A minibinder against 5-oxoprolinase subunit PxpA

The target was 5-oxoprolinase subunit PxpA from Gammaproteobacteria.

Target sequence: MLINCDLGEGFGAWTMGPDAALLPLLDLANIACGFHAGDAHIMRATVAAAKRHGVRIGAHVGYPDLAGFGRRALPSSAEEVIDWTLYQWGALGGIARQQHVMPEYIKPHGALYHRLHQDIPTLEQWCQALKALPDRPALMLMAGPAGAQARACAEAHGFFVIAEAFADRSYEGSGQLRPRHLPNAVLADGQAMQAQVRSLQLGSLTVDGGQDIEIKAQTLCVHSDSAGAFDMASRLRAILET

Starting binder sequence: MSLILTDAEMRAAAMQKGERYLARLFAKVASGELELTPDELADSIAKIQQQAGDWYEFMRQRSESLQ

The two are predicted to dock like this:
């Protein structure tokens, strides 16, 4: 089970999360590409740091919404979403190639992640456009029943899909994450997190109401934007190692 | 294409990752931060080997998808 985390989510003099402390704990880094967060300097520094730690990188692409951190759905066509993705992929690709690093996947961010899982006609057009890339990225998409249609669409277009689950978030019976504003949306208890990680290693999870849902993931996401991000990532790595 | 790793390079990278994880485990045991029975220590070493294997398999599958 690989660990992934969103990195490079600062802007200018602003920082988000303890990127340098997180990198030794990670397998995959989702690097912000300057739309929802990040800029050219931060991107270059984040790529260099990932390379030093042997962490493989992907483009963390979002809506052009710095003020909203890409968490607001923007009215947009499929063609706009495609163009924003290609722009961000190219930006990271150019920065990484200068350092002899190849970005390997795309993970959508925030509202764009939700849109691509819910708006299958847009996802279809997005996959059709991206498969023309000569350095075809893998696509990191949600594991379990909530991501099943999106993963099937991407696979039908010939993409390697990286299925991800969430170590530190509560799941609902649909396989969706509990909305952040509801009680217990974030697993703050270390025993609760350990129990969930063990279940995800076995490919299933018990949700509210006692139902088991199948969740087959290749990677577990840990979030970097909370006060305890280093402690959460350290705990996740320790659970996978012990 | 210029960043496709050979199988030997992928194995070396996976071994290096495994060595980093083992070093972290042994440092915690040596400091007393982590107290493990012999069976628990053996299980932790096996889990670290599995994580290095998962990392190798990810690189291998990704490299294959580029061909």
């Amino acid at each position: 089970m690989l660990i992934n985390c969103d990195l490079g989510e600062g802007f200018g003099a602003w920082t988000m999360g303890p990127d340098a402390a997180l990198l030794p704990l990670l397998d995959l880094a989702n690097i912000a590409c300057g739309f929802h967060a990040g800029d050219a300097h931060i991107m270059r520094a984040t790529v260099a740091a990932a390379k030093r730690h042997g962490v493989r990188i992907g483009a963390h692409v979002g809506y052009p919404d710095l003020a909203g951190f890409g968490r607001r759905a923007l009215p947009s066509s499929a063609e706009e979403v495609i163009d924003w993705t290609l722009y961000q992929w190219g930006a990271l690709g150019g920065i990484a190639r200068q350092q002899h690093v190849m970005p390997e996947y795309i993970k959508p961010h925030g509202a764009l992640y939700h849109r691509l899982h819910q708006d299958i006609p847009t996802l279809e057009q997005w996959c059709q456009a991206l498969k023309a890339l000569p350095d075809r990225p893998a696509l990191m998409l949600m594991a379990g029943p909530a991501g099943a249609q999106a993963r099937a669409c991407a696979e039908a277009h010939g993409f390697f899909v990286i299925a991800e689950a969430f170590a530190d978030r509560s799941y609902e019976g649909s396989g969706q994450l509990r909305p952040r504003h509801l009680p217990n949306a974030v697993l703050a208890d270390g025993q609760a997190m350990q129990a969930q990680v063990r279940s995800l290693q076995l490919g299933s999870l018990t949700v509210d109401g006692g139902q088991d849902i199948e969740i087959k993931a290749q990677t577990l996401c840990v979030h970097s934007d909370s006060a305890g991000a280093f402690d959460m990532a350290s705990r996740l790595r320790a659970i996978l190692e012990t | 294409m210029s960043l496709i790793l050979t199988d030997a390079e992928m194995r070396a990278a996976a071994m290096q990752k495994g060595e980093r994880y083992l070093a972290r485990l042994f440092a915690k045991v040596a400091s007393g931060e982590l107290e493990l029975t012999p069976d628990e220590l053996a299980d932790s070493i096996a889990k670290i080997q599995q994580q290095a294997g998962d990392w190798y398999e990810f690189m291998r599958q990704r490299s294959e998808s580029l061909q």

Every structure and every effect on binding described here is a computational prediction, presumably a reasonable guess, and none was measured.

1. The first mutant combined W55M and F58L in the binder's second helix and was expected to be a weaker binder than the starting design. Both mutations replaced an aromatic ring with a smaller, more flexible hydrophobic side chain. Neither design could be placed reliably on the target, so there were no contacts to explain the difference. The starting design remained the running best.

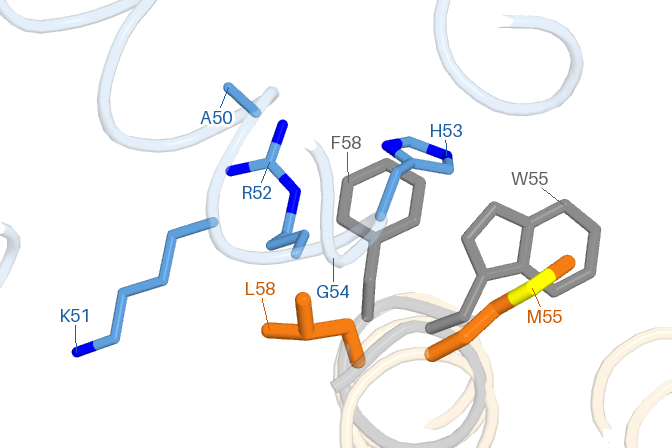
W55M and F58L near target residues A50 to G54, with the old binder overlaid on the new pose; in the close-ups, old side chains are gray, new ones orange and target residues blue. Each close-up shows one of several predicted models, with close polar atoms joined by dashes; the text counts only contacts that most of the models share.

2. K47R, also in the second helix, left the expected binding about where it was. Arginine kept the positive charge while offering a broader group for hydrogen bonding. The binder's position on the target remained uncertain, and the mutation was not kept.

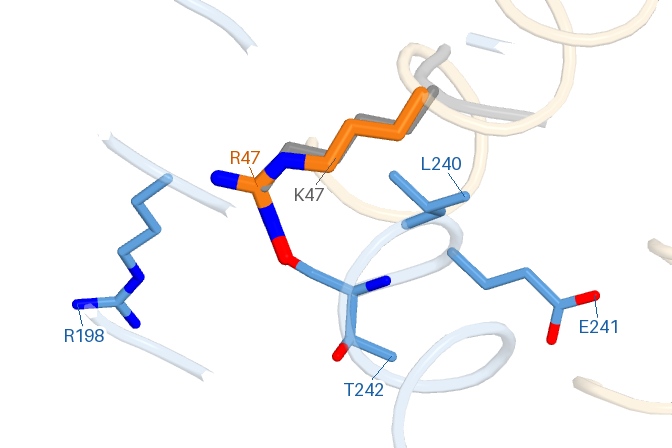
K47R with target residues R198, L240, E241 and T242.

3. With K17P and R24P in the first helix, the mutant was expected to bind more weakly than the running best. No dependable contacts were available before or after. Proline cannot donate a backbone hydrogen bond and tends to break helices, which was a plausible cause, although the pair also removed two positive charges.

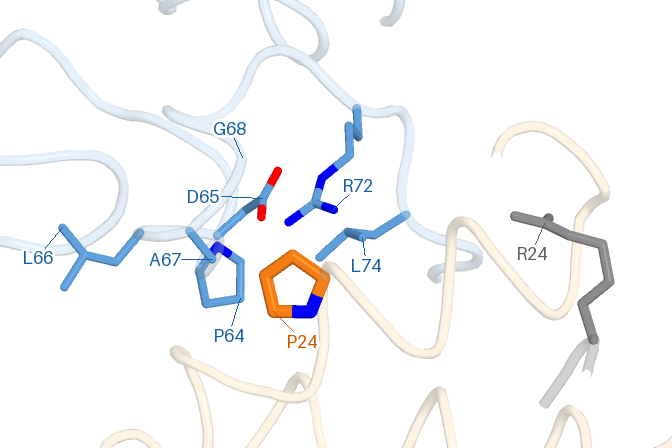
R24P near target residues P64 to G68, R72 and L74, with the old binder overlaid on the new pose.

4. R20F gave what was expected to be a weaker binder. It exchanged a flexible, charged side chain in the first helix for a hydrophobic ring. The complex was still too uncertain to show why this hurt.

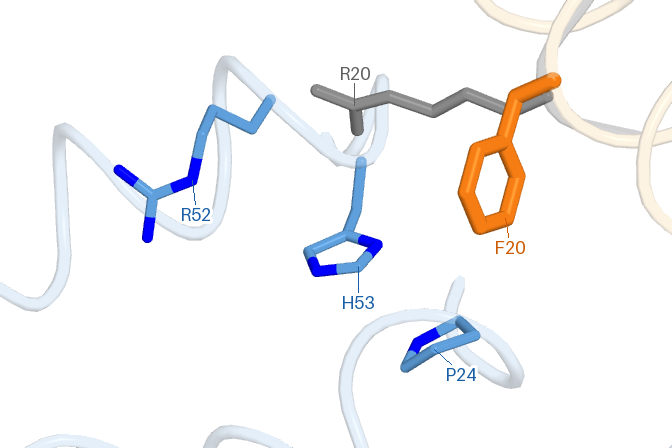
R20F near target residues P24, R52 and H53, with the old binder overlaid on the new pose.

5. L5N, in the binder's N-terminal loop, and R20P, in its first helix, together lowered the expected binding strength. The first made a hydrophobic position polar, and the second risked kinking the helix. With no settled binding mode, neither could be singled out, and the starting design stayed the running best.

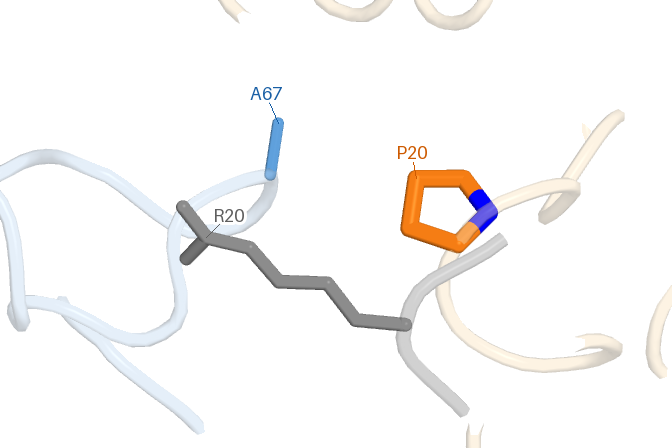
R20P near target residue A67, with the old binder overlaid on the new pose.

6. Pairing F58L with R62K in the second helix also produced a mutant expected to be a weaker binder. The mutations preserved hydrophobicity and charge, respectively, but gave up an aromatic ring and a guanidinium group. Again there was no trustworthy interface to interpret. Mutants 1 and 6 shared F58L, which cast suspicion on it without isolating its effect.

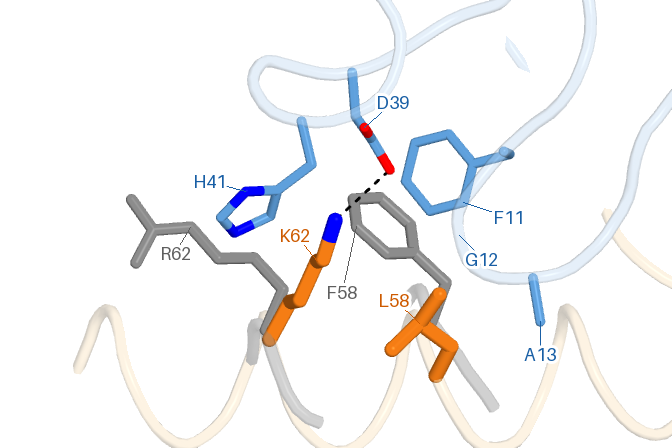
F58L and R62K near target residues F11, G12, A13, D39 and H41, with the old binder overlaid on the new pose.

7. Y21R, in the first helix, was expected to bind about as well as the running best. Unlike the starting design, this mutant could be located on the target. Its R21 formed salt bridges with target D27 and E241, but also lay against the positively charged target R237. Attraction and repulsion may have offset each other, and the mutation was not carried forward.

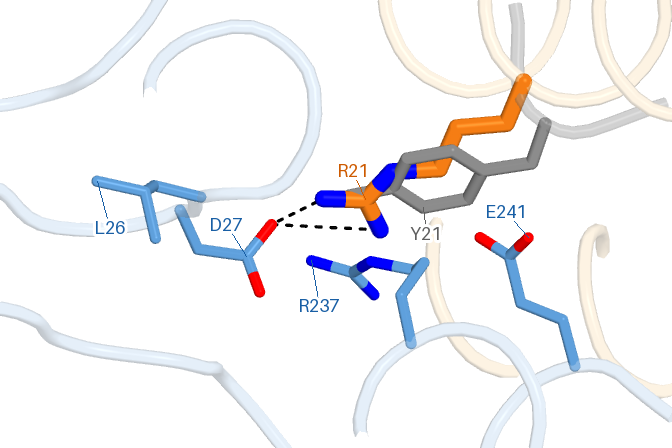
Y21R with target residues L26, D27, R237 and E241.

8. W55M and M59L, a turn apart in the second helix, yielded a mutant expected to be a stronger binder. Where the starting design had no clear site, M55 now rested against target L2, D27 and R56, and L59 also met R56. Such side chains can cover both a leucine and the hydrocarbon stem of an arginine, and the slimmer methionine may have let the helix settle more closely than tryptophan did. W55M had also been in mutant 1, with a different partner and the opposite outcome, so the credit belonged only to the pair. Both mutations entered the running best.

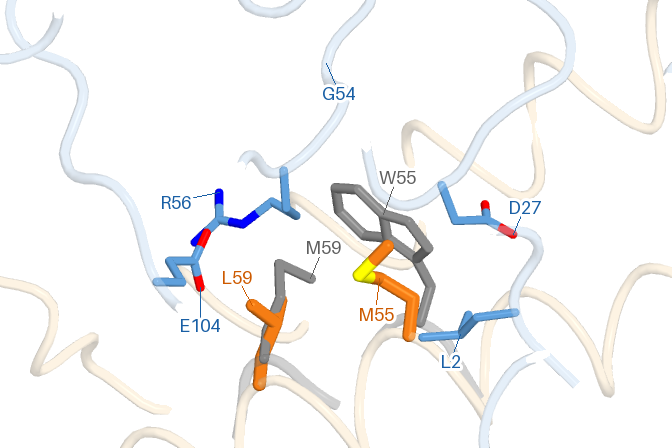
W55M and M59L with target residues L2, D27, G54, R56 and E104.

9. F58H was expected to make a far weaker binder. In the running best, F58 of the second helix sat against a hydrophobic patch formed by target L2, L28, F160 and I162. With histidine there, the binder could no longer be positioned with confidence. A smaller, polar ring probably covered that patch poorly, suggesting that F58 anchored the interface. Phenylalanine was retained.

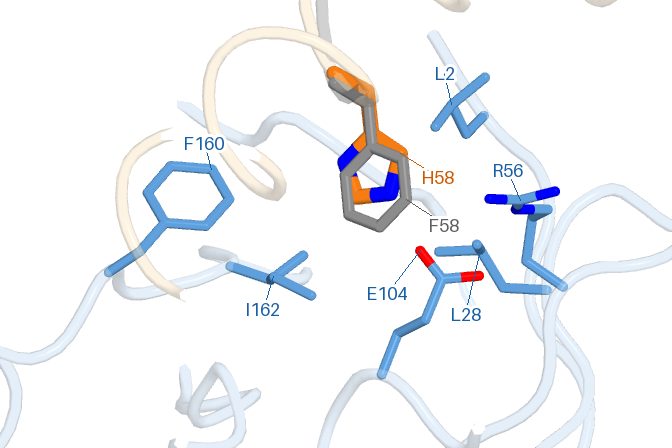
F58H with target residues L2, L28, R56, E104, F160 and I162, the mutant overlaid on the earlier design's pose.

10. K47R, now made alongside M55 and L59, was expected to give a stronger binder. K47 had touched target E241 and T242 and donated a hydrogen bond to the T242 backbone. R47 kept these interactions and also reached target L240, while both side chains lay near the positive charge of target R198. Elsewhere, binder Y21 gained a hydrogen bond to the backbone of target L26. The larger side chain may have fitted the target's C-terminal end more fully, a benefit that perhaps could not appear in mutant 2, which lacked a defined binding mode. K47R joined the running best.

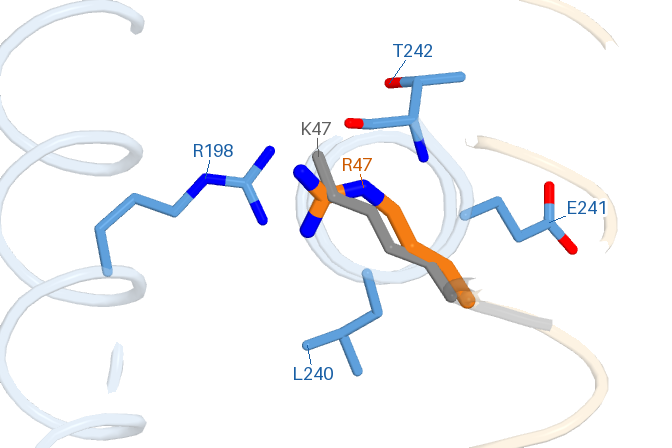
K47R with target residues R198, L240, E241 and T242.

11. Q51N shortened a side chain in the second helix by one methylene, and the mutant was expected to be a far stronger binder. Q51 had hydrogen-bonded to target R237 and to the backbone of L240, and had leaned on L240 as well. N51 gave these up for a hydrogen bond to target D27. Gains appeared across the interface: binder K17 bonded to the backbone of target H53, F58 reached target E104, and R62 bonded to the backbone of target D135. Their spread suggested that the shorter amide allowed both helices to seat better. Q51N was carried forward.

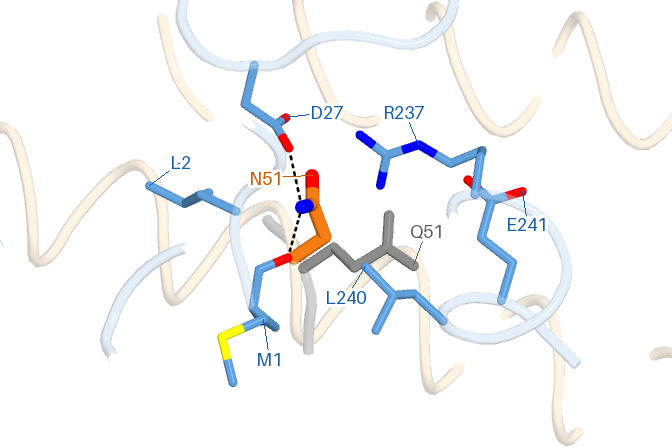
Q51N with target residues M1, L2, D27, R237, L240 and E241.

12. The mutant carrying Y21R in the first helix and Q61R in the second was expected to be a weaker binder than the running best. Y21 had lain against target D27 and R237, hydrogen-bonding to both and to the L26 backbone. R21 instead bonded to the backbone of target P24 and formed a salt bridge with E241, while putting its charge beside R237. R61 still touched target F160 but lost the hydrogen bond that Q61 had made to target Q218.

Binder K17 left target H53 and G54 for a salt bridge with D27, which also brought it near R237, and binder R20 gained a bond to the H53 backbone. The new salt bridges apparently did not repay the losses, though this mutant alone could not divide the cost between its mutations. Neither was kept.

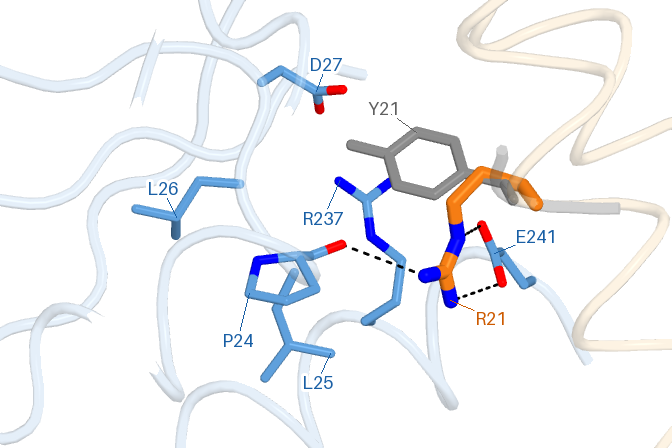
Y21R with target residues P24, L25, L26, D27, R237 and E241.

13. After R47N, the expected binding was far weaker. N47 hydrogen-bonded to the backbones of target E241 and T242 and avoided the potential repulsion from target R198, but it no longer lay against T242 as arginine had. Farther away, binder M1 lost contact with target V101, and K17 again traded H53 and G54 for a salt bridge with D27. Taken with the lysine and arginine results, this suggested that a long, positive side chain at position 47 helped hold the binder in place. R47 stayed.

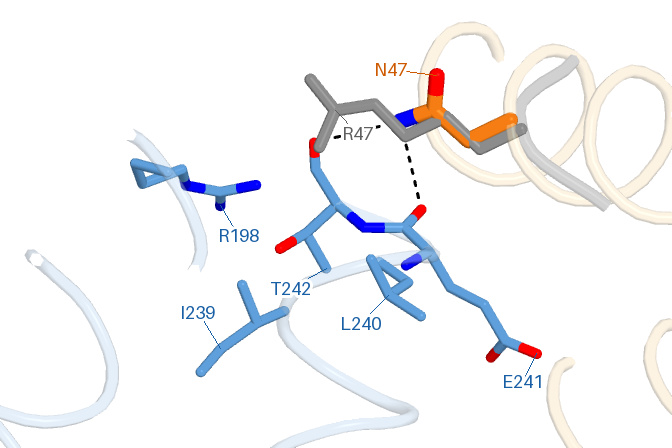
R47N with target residues R198, I239, L240, E241 and T242.

14. D54Y and Q61L, both in the second helix, made a mutant expected to be a far weaker binder. D54 had hydrogen-bonded to the backbone of target M1 and touched L2, while Q61 had contacted target F160 and bonded to Q218. The mutant had no dependable placement at all. Tyrosine may have been too bulky beside the target's N-terminus, and leucine could not make the bond to Q218, but their separate effects were unknown. The running best was unchanged.

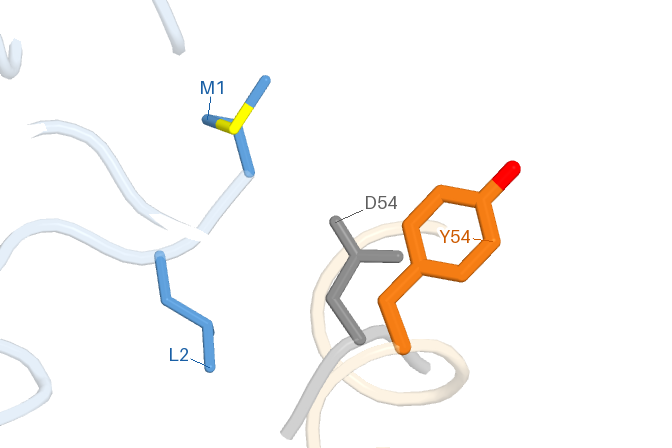
D54Y with target residues M1 and L2, the mutant overlaid on the earlier design's pose.

15. Expected binding fell far below that of the running best with K17R and Y21I in the first helix. K17 had bonded to the backbones of target L26 and H53 and touched G54, whereas R17 formed a salt bridge with D27, close to the positive R237. I21 met only target E241 and, lacking a hydroxyl, made none of the tyrosine's hydrogen bonds.

The disturbance spread: binder R20 lost its bond to the backbone of target R52, M55 lost target D27, and F58 lost target E104, although R62 gained contact with target P137. Dismantling the polar network around D27 was a likely cause, but neither mutation could be blamed alone. Both were discarded.

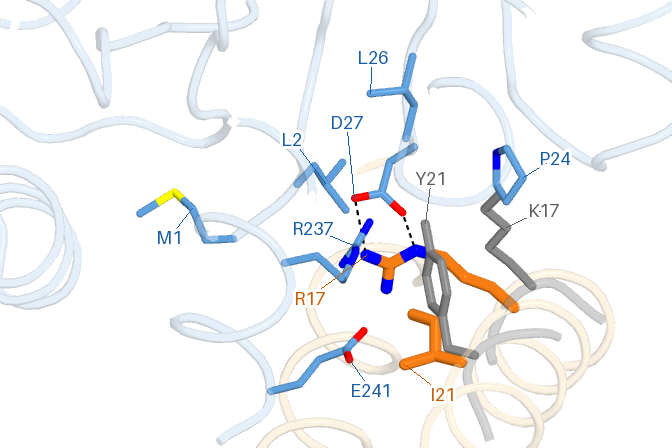
K17R and Y21I with target residues M1, L2, P24, L26, D27, R237 and E241.

16. Q61R on its own was expected to be neither a stronger nor a weaker binder. Arginine preserved the contact with target F160 and lost the hydrogen bond to Q218. That bond therefore seemed dispensable, at least when a long polar side chain still lay on F160. The running best kept Q61.

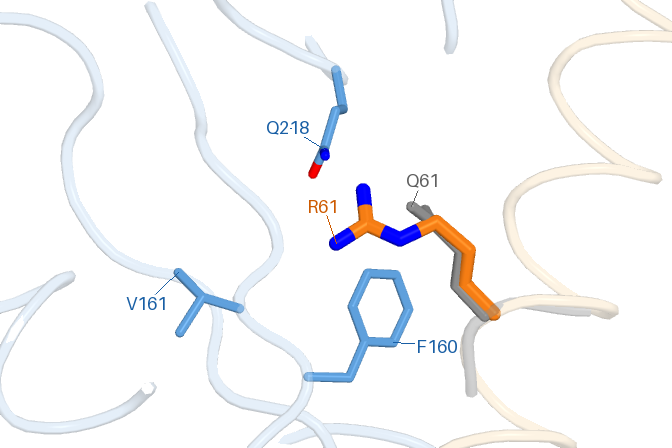
Q61R with target residues F160, V161 and Q218.

17. Y21R on its own was expected to give a weaker binder. As in mutant 12, the tyrosine's hydrogen bonds to target L26, D27 and R237 gave way to a bond with the P24 backbone and a salt bridge with E241, with the new positive charge next to R237. Binder K17 again moved from target H53 and G54 toward D27. Together with mutant 16, this pointed to Y21R as the main liability in mutant 12. The same mutation had been neutral in mutant 7, presumably because the starting design had no established network to lose. Y21 was retained.

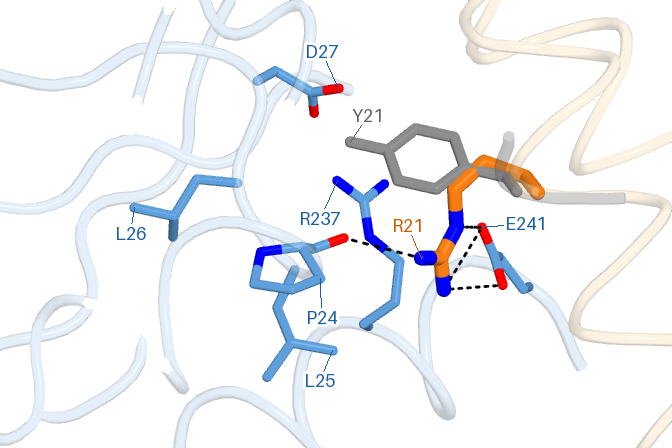
Y21R with target residues P24, L25, L26, D27, R237 and E241.

The best design overall was mutant 11, carrying K47R, Q51N, W55M and M59L. It was expected to be a far stronger binder than the starting design, and its interface was predicted with confidence.

Final binder sequence: MSLILTDAEMRAAAMQKGERYLARLFAKVASGELELTPDELADSIARIQQNAGDMYEFLRQRSESLQ

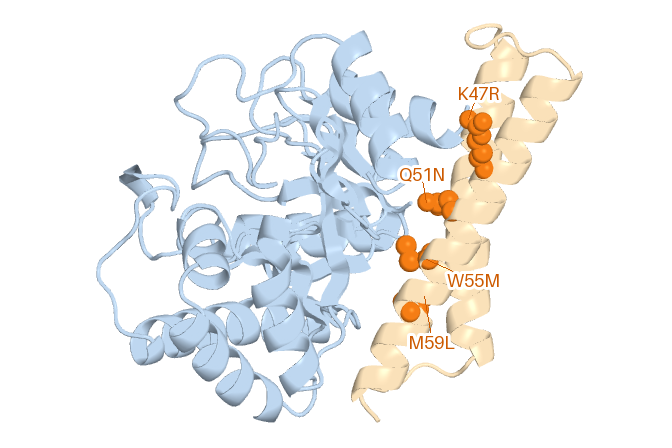
The whole final complex, with the target in pale blue, the binder in pale orange and the side chains that differ from the start as orange spheres.

The predictions favored a binder whose second helix covered the hydrophobic patch at target L2, L28, F160 and I162. Phenylalanine at binder position 58 appeared central to this, supported by the flexible hydrophobic pair M55 and L59 beside target R56. Next to that patch, target D27 was best served by neutral hydrogen-bonding side chains: the short amide of N51, and Y21, which also engaged R237 and the L26 backbone. At the target's C-terminus, the predictions preferred a long, positive side chain at position 47, arginine over lysine, despite the nearby R198.

Other contacts were less well tested. Binder K17 and R20 held the target backbone around R52 and H53, D54 held that of M1, and R62 held those of E104, D135 and R136. Position 61 accepted either glutamine or arginine against target F160.

The predictions argued against histidine at 58, asparagine at 47 and, once the interface had formed, arginine at 21. They also disfavored the pairs D54Y with Q61L and K17R with Y21I, and both mutants that put proline in the first helix. New salt bridges were no assurance of stronger predicted binding: every mutant in which residue 17 left the H53 backbone for target D27 was expected to be a weaker binder.